# Shaping a nanobody against YigI

A phenylalanine sits among the mixed nonpolar and charged side chains on the β-strands of our target, the bacterial medium/long-chain acyl-CoA thioesterase YigI. All structures and binding changes here come from computation, not experiment.

Target: MSHKEEGPSGFQQLLGYRLAEWEDGYAVLELDVEHKHTNRAGVLHGGVLATLVDTACGFSATYCPVPGRVRRVVTLSLTTNFTGQVRHGLIKAVARRMSGGSRIVFCQADVFDQAGKLLGCGQGTFRYRTGSEHPEGVAL

Starting nanobody: QVQLVESGGALVQPGGSLRLSCAASGFTFGDGILRWYRQAPGKEREWVAGMFGILFLISYEDSVKGRFTISRDDARNTVYLQMNSLKPEDTAVYYCNVQGFHKYWGQGTQVTVSS

A model of the two together, with the target as the first chain:
Amino acid sequence: MSHKEEGPSGFQQLLGYRLAEWEDGYAVLELDVEHKHTNRAGVLHGGVLATLVDTACGFSATYCPVPGRVRRVVTLSLTTNFTGQVRHGLIKAVARRMSGGSRIVFCQADVFDQAGKLLGCGQGTFRYRTGSEHPEGVAL
Amino acid sequence: QVQLVESGGALVQPGGSLRLSCAASGFTFGDGILRWYRQAPGKEREWVAGMFGILFLISYEDSVKGRFTISRDDARNTVYLQMNSLKPEDTAVYYCNVQGFHKYWGQGTQVTVSS
Repeated sequence: MSHKEEGPSGFQQLLGYRLAEWEDGYAVLELDVEHKHTNRAGVLHGGVLATLVDTACGFSATYCPVPGRVRRVVTLSLTTNFTGQVRHGLIKAVARRMSGGSRIVFCQADVFDQAGKLLGCGQGTFRYRTGSEHPEGVAL
Repeated sequence: QVQLVESGGALVQPGGSLRLSCAASGFTFGDGILRWYRQAPGKEREWVAGMFGILFLISYEDSVKGRFTISRDDARNTVYLQMNSLKPEDTAVYYCNVQGFHKYWGQGTQVTVSS
């Protein structure tokens, strides 16, 4: 059985990250770092890394395996620490849901390169949209 | 050659305590995410406890909060799950997991809580 995945957003299409793993409270995103993702120094742009932290955290809070249904959040705050550099190659953002209430959820994510080096880490605070606080979500 | 090996599972009476160990060989935990999962007969594997990222944030599934404690010993390359006030509902195979770029699973250790 496959889970129905919402189609990619415009930003996802632009950047090319993908959801590699998805469970309740847990998500892994992958991105193959290419020239378009780099800053003037030729290393991964901090904004791309922050996008992975934000998006992985959001997925970790919105697991919804029911076909035709989704859960949605909006980001209220995001903190990202930049701890390493990469120029190219596959990176993974690994996120999990932390504590929270019924409407507000906290998540954290770490981003690794293929050598296991931590490229960055961060936390996000998210608010569920109406109905999305329930595991069954809302109609797509 | 990378391995995670859980140990310490046993049969205990309700209210008892047990300490699970998960030893890594072939790699060090480093900044990886350390987690314990469990799987009861006929049920899906569920998350129990985690030690997340460079910030070492610790979290627990609601039903084990206050009873279970995750910890690590880097000198022994081992993560632990101290389980106190055990209940029949805690009966499961317990799995250790380490996630960085690569994900590793142990083969599990059986915990049975029965009078």

Numbering is sequential along each chain, not by antibody convention. Each round makes substitutions in the reference, the best binder so far. The first reference is the starting nanobody, which cannot be placed reliably on YigI.

## Round 1

Problem: Binder Ile54, in CDR2, has no established contacts. State whether Ile54Met is favourable or unfavourable for binding.

Solution: Neither; it is predicted to be neutral. Methionine rests against target Thr83 and Leu118 without evident benefit, and is not kept.

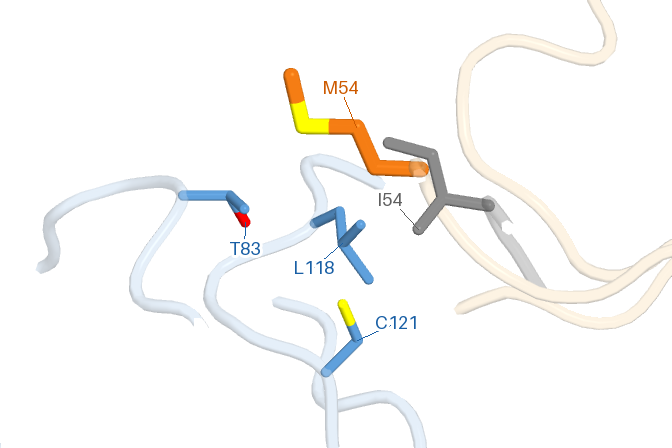
Ile54Met near target Thr83, Leu118 and Cys121, with the old side chain gray, the new orange and target residues blue. Here and below, any dashes link polar atoms that lie close in one sampled model; some don't hold up in repeat predictions, and the text doesn't count them.

## Round 2

Problem: Gln99Ser and Phe101Leu shrink two CDR3 residues with unknown partners. Claim: variant and reference bind about equally. True or false?

Solution: False; the variant is predicted to bind worse. Its placement remains uncertain, so contacts cannot explain why.

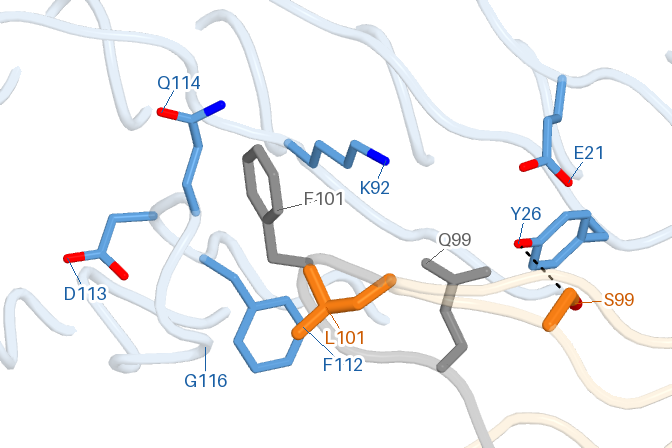
Gln99Ser and Phe101Leu near target Tyr26, Lys92 and Phe112.

## Round 3

Problem: Gly53Asp in CDR2 joins Gly100Met and Phe101Tyr in CDR3, all at positions without defined contacts. Do they reduce affinity?

Solution: Yes, predicted affinity seems to decrease. No dependable binding geometry emerges, and no single substitution can be blamed.

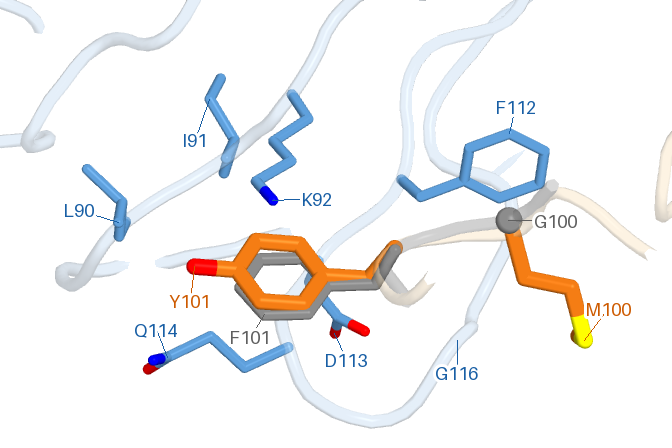
Gly100Met and Phe101Tyr near target Leu90, Lys92 and Phe112.

## Round 4

Problem: The partners of binder Ser59, in CDR2, are unknown. Determine whether binding rises after Ser59Tyr.

Solution: No, predicted binding stays flat. The aromatic ring leaves the nanobody's position unresolved, and serine stays.

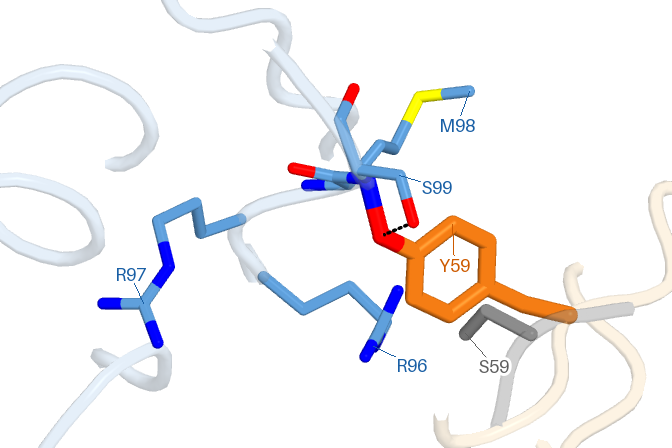
Ser59Tyr near target Arg96 and Met98.

## Round 5

Problem: Binder His102, in CDR3, also lacks assigned contacts. Does His102Trp make a better binder?

Solution: No, it is predicted to be no different. Tryptophan hydrogen-bonds to the backbone of target Gln114, but the starting design remains the reference.

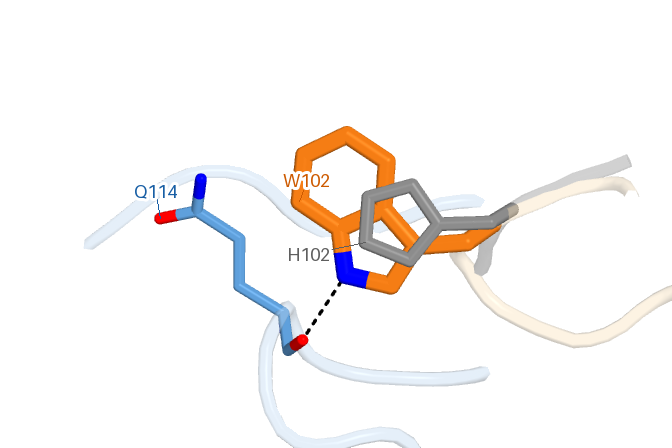
His102Trp near target Gln114.

## Round 6

Problem: Binder Gly100, in CDR3, has no side chain and no known partner. Is Gly100Asn a gain-of-affinity substitution?

Solution: Yes, predicted affinity improves, and Asn100 is carried forward. It lies against target Phe112 and Gly116. Replacing flexible glycine with a small amide may steady the loop while adding contact.

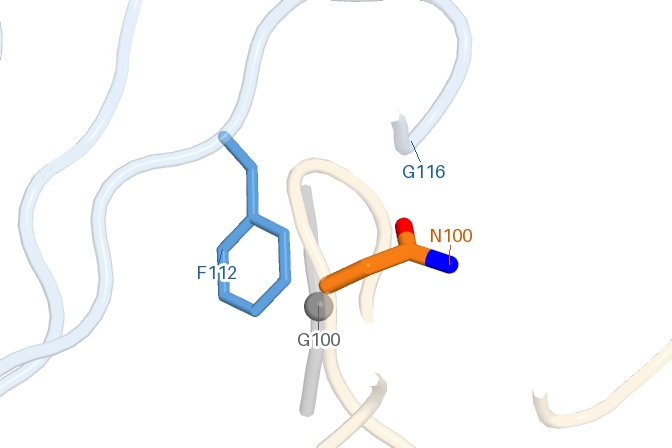
Gly100Asn near target Phe112 and Gly116.

## Round 7

Problem: Binder Ile54 now rests against target Leu118 and Cys121. State whether Ile54Leu is favourable or unfavourable.

Solution: Favourable, by prediction, and Leu54 joins the reference. Of those partners it keeps only Cys121, so added contact does not explain the gain. Leucine branches farther from the backbone and may fit this nonpolar patch more comfortably.

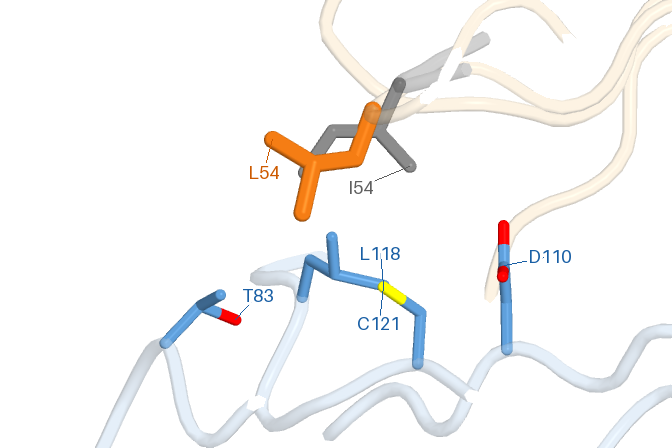
Ile54Leu near target Asp110, Leu118 and Cys121.

## Round 8

Problem: Binder Gly32 (CDR1) grazes target Phe112, binder Phe56 (CDR2) has no lasting contact, and binder Asn100 meets target Phe112 and Gly116. Claim: a variant with Gly32Lys, Phe56Gly and Asn100Thr binds about as well as the reference. True or false?

Solution: False; predicted binding is far worse, and the nanobody no longer docks reliably. Lysine may be too bulky so near target Phe112, though its effect is not isolated.

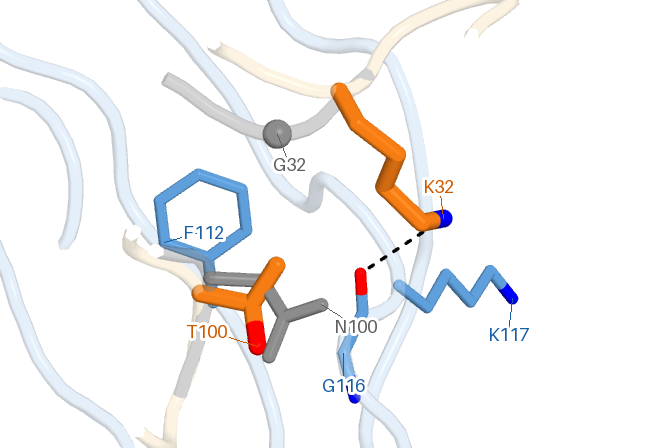
Gly32Lys and Asn100Thr near target Phe112 and Gly116.

## Round 9

Problem: In CDR2, Phe52 contacts target Arg96 and Gln108, Leu54 meets target Cys121, and Ser59 meets target Met98. Do Phe52Tyr, Leu54Arg and Ser59Phe together reduce affinity?

Solution: Yes, computed affinity seems to fall sharply, leaving no trustworthy arrangement. Arginine's charge may suit the nonpolar patch poorly, or either enlarged neighbour may crowd the interface.

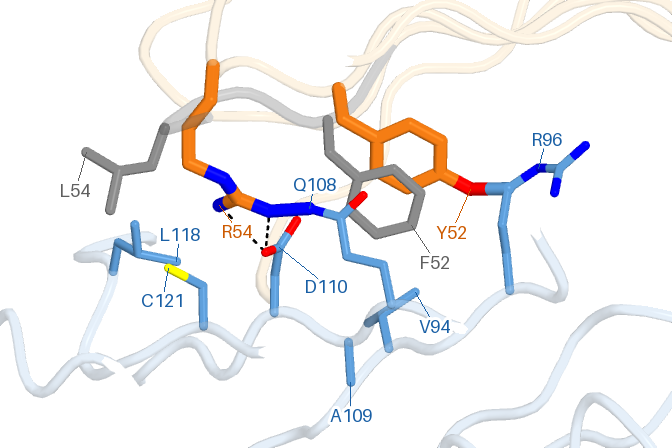
Phe52Tyr and Leu54Arg near target Arg96, Gln108 and Cys121.

## Round 10

Problem: Binder Leu54 and Ser59 still touch target Cys121 and Met98, respectively. Determine whether binding rises after Leu54Lys with Ser59Ile.

Solution: No, predicted binding falls. Isoleucine still reaches Met98, but lysine finds no stable partner, and binder Leu57 loses target Gln123. Together with round 9, this suggests that positive charge is unwelcome at position 54, although both rounds also change position 59.

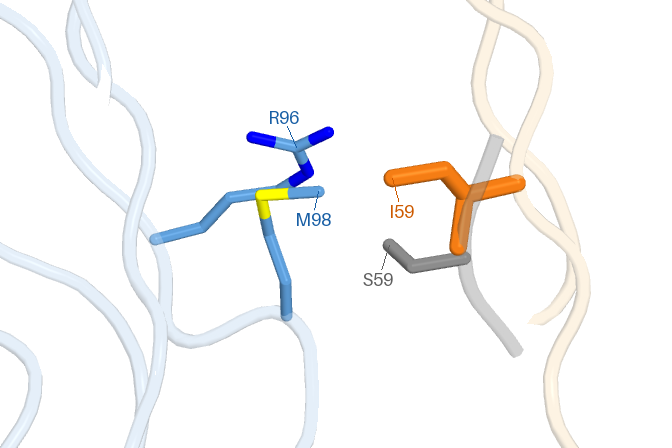
Ser59Ile near target Arg96 and Met98.

## Round 11

Problem: In CDR2, Phe52 lies against target Arg96 and Gln108, and Leu57 against target Gln108 and Gln123. Do Phe52Gly and Leu57Ile make a better binder?

Solution: Yes, they are predicted to, and both are kept. Glycine makes no persistent contact, isoleucine only brushes target Met98, Gln108 and Gln123, and binder Ser59 leaves Met98. These thinner contacts do not explain the gain; perhaps removing the ring lets the loop settle.

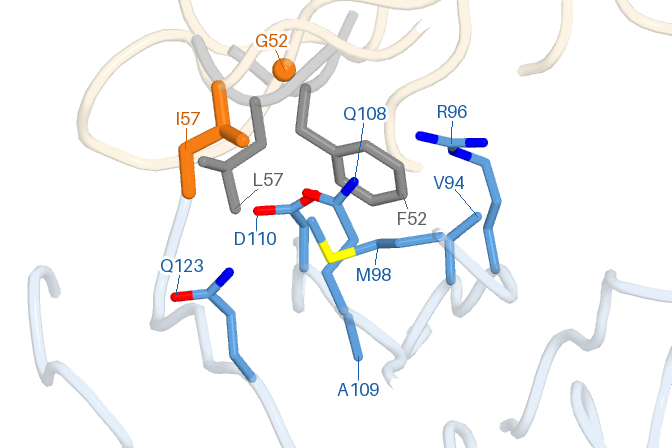
Phe52Gly and Leu57Ile near target Arg96, Met98, Gln108 and Gln123.

## Round 12

Problem: Binder Gln99 hydrogen-bonds to target Tyr26 and touches target Val94, while binder Asn100 meets target Phe112 and Gly116. Are Gln99Ile and Asn100Gly a gain-of-affinity pair?

Solution: No, they greatly reduce predicted affinity. Isoleucine keeps Val94, but its side chain cannot hydrogen-bond, and glycine only skims Val94 and Phe112. Hydrogen bonds also vanish between binder His102 and the target Gln114 backbone, and between binder Lys103 and target Tyr26. Losing these polar links probably contributes.

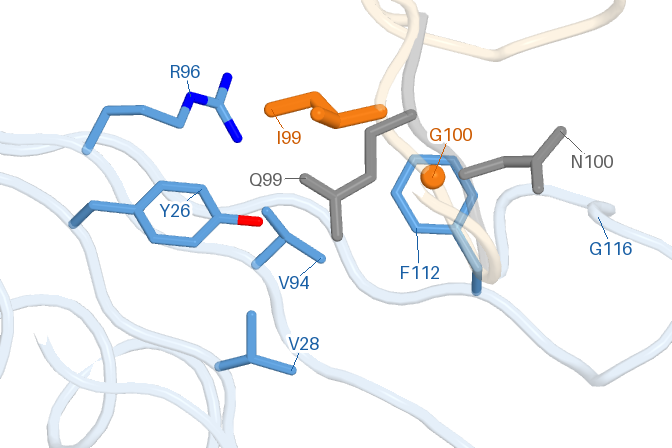
Gln99Ile and Asn100Gly near target Tyr26, Val94 and Phe112.

## Round 13

Problem: The reference retains Asn100 against target Phe112 and Gly116. State whether Asn100Gly alone is favourable or unfavourable.

Solution: It is predicted to be unfavourable. Glycine again skims target Val94 and Phe112, and binder His102 and Lys103 lose the same hydrogen bonds. New packing, of binder Leu54 with target Leu118 and binder Ile57 with target Met98, apparently cannot compensate. The drop is smaller than in round 12, implying that Gln99Ile carries its own cost.

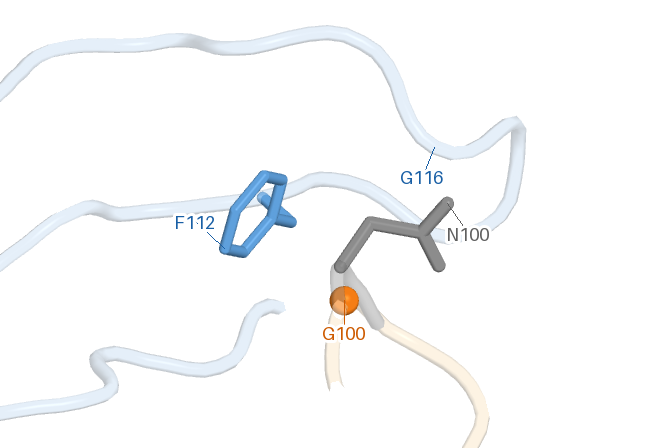
Asn100Gly near target Phe112 and Gly116.

## Round 14

Problem: Binder Gly32 and Gly53 lightly touch target Phe112 and Asp110, respectively, and binder Asn100 meets target Phe112 and Gly116. Claim: Gly32Lys, Gly53Ser and Asn100Gly leave binding about equal. True or false?

Solution: False; the variant is predicted to bind far worse and has no clear placement. Both variants containing Gly32Lys fare badly, which hints at crowding without proving it.

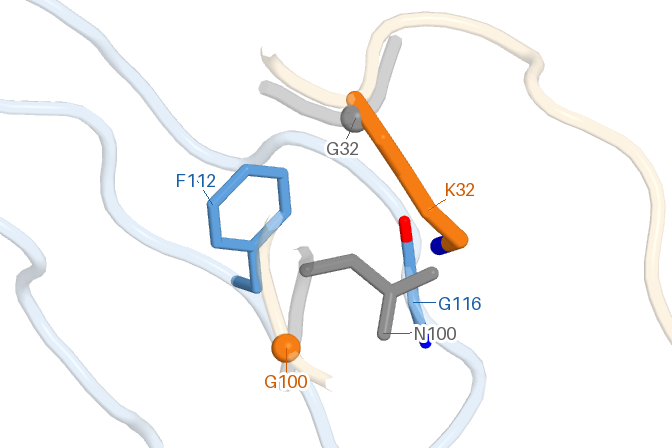
Gly32Lys and Asn100Gly, overlaid on the earlier design's pose, near target Phe112 and Gly116.

## Round 15

Problem: Binder Asp31 (CDR1) contacts target Leu118, binder Phe56 has no consistent partner, and binder Asn100 meets target Phe112 and Gly116. Do Asp31Asn, Phe56Gly and Asn100Gly reduce affinity?

Solution: No, predicted affinity seems to increase, and all three are kept. Binder Asn31 grazes target Phe112 and Leu118, binder Gly56 stays unengaged, and binder Gly100 skims target Val94 and Phe112. Binder Ile33 loses Phe112, and binder His102 and Lys103 again lose their hydrogen bonds.

However, target Glu23 gains a salt bridge with binder Arg35, plus a hydrogen bond and packing with binder Tyr37. The nanobody may shift to make these compensating contacts. Since Asn100Gly alone is unfavourable, one or both companions probably enable the gain.

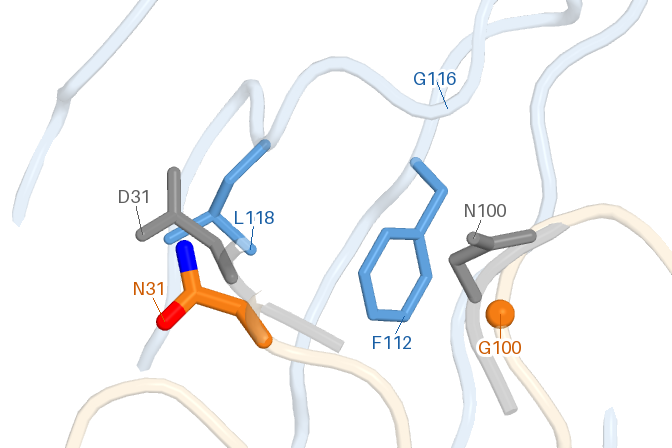
Asp31Asn and Asn100Gly near target Phe112, Gly116 and Leu118.

## What YigI wants from a binder

The round 15 design is the best overall and is predicted to bind far better than the start, with a confidently modelled interface. It carries Asp31Asn, Phe52Gly, Ile54Leu, Phe56Gly and Leu57Ile; position 100 is glycine again.

Final nanobody: QVQLVESGGALVQPGGSLRLSCAASGFTFGNGILRWYRQAPGKEREWVAGMGGLLGIISYEDSVKGRFTISRDDARNTVYLQMNSLKPEDTAVYYCNVQGFHKYWGQGTQVTVSS

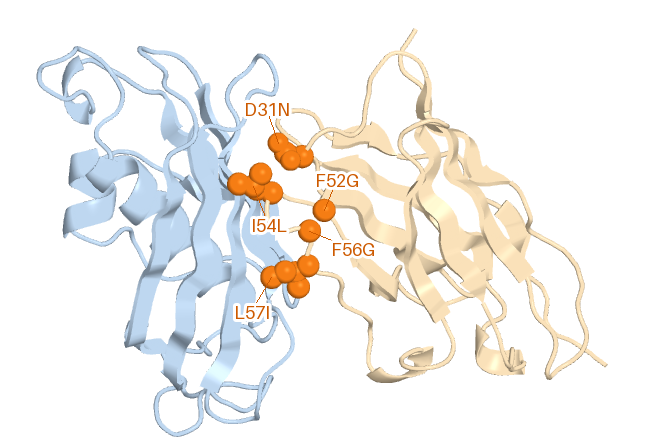
The final complex, with target pale blue, binder pale orange and side chains that differ from the start as orange spheres.

The predictions favour aliphatic side chains in CDR2. Leu54 packs against target Leu118 and Cys121 while its backbone hydrogen-bonds to target Asp110. Binder Leu55 meets target Gln123, and binder Ile57 meets target Met98 and Gln108. In CDR1, Ile33 covers target Val94 and Arg96. In CDR3, aromatic Phe101 lies among target Leu90, Lys92, Phe112, Asp113 and Gln114, with a backbone hydrogen bond to Lys92.

The favoured design also supplies polar partners. Binder Arg35 and framework Tyr37 engage target Glu23, binder Lys103 forms a salt bridge with target Glu21, and binder Gln99 hydrogen-bonds to target Tyr26. Glycine can replace the rings at binder positions 52 and 56, while the choice at 100 depends on the accompanying substitutions.

Although the evidence comes from combined substitutions, the predictions favour avoiding positive charge at binder position 54, lysine at 32, and replacement of Gln99 or Phe101.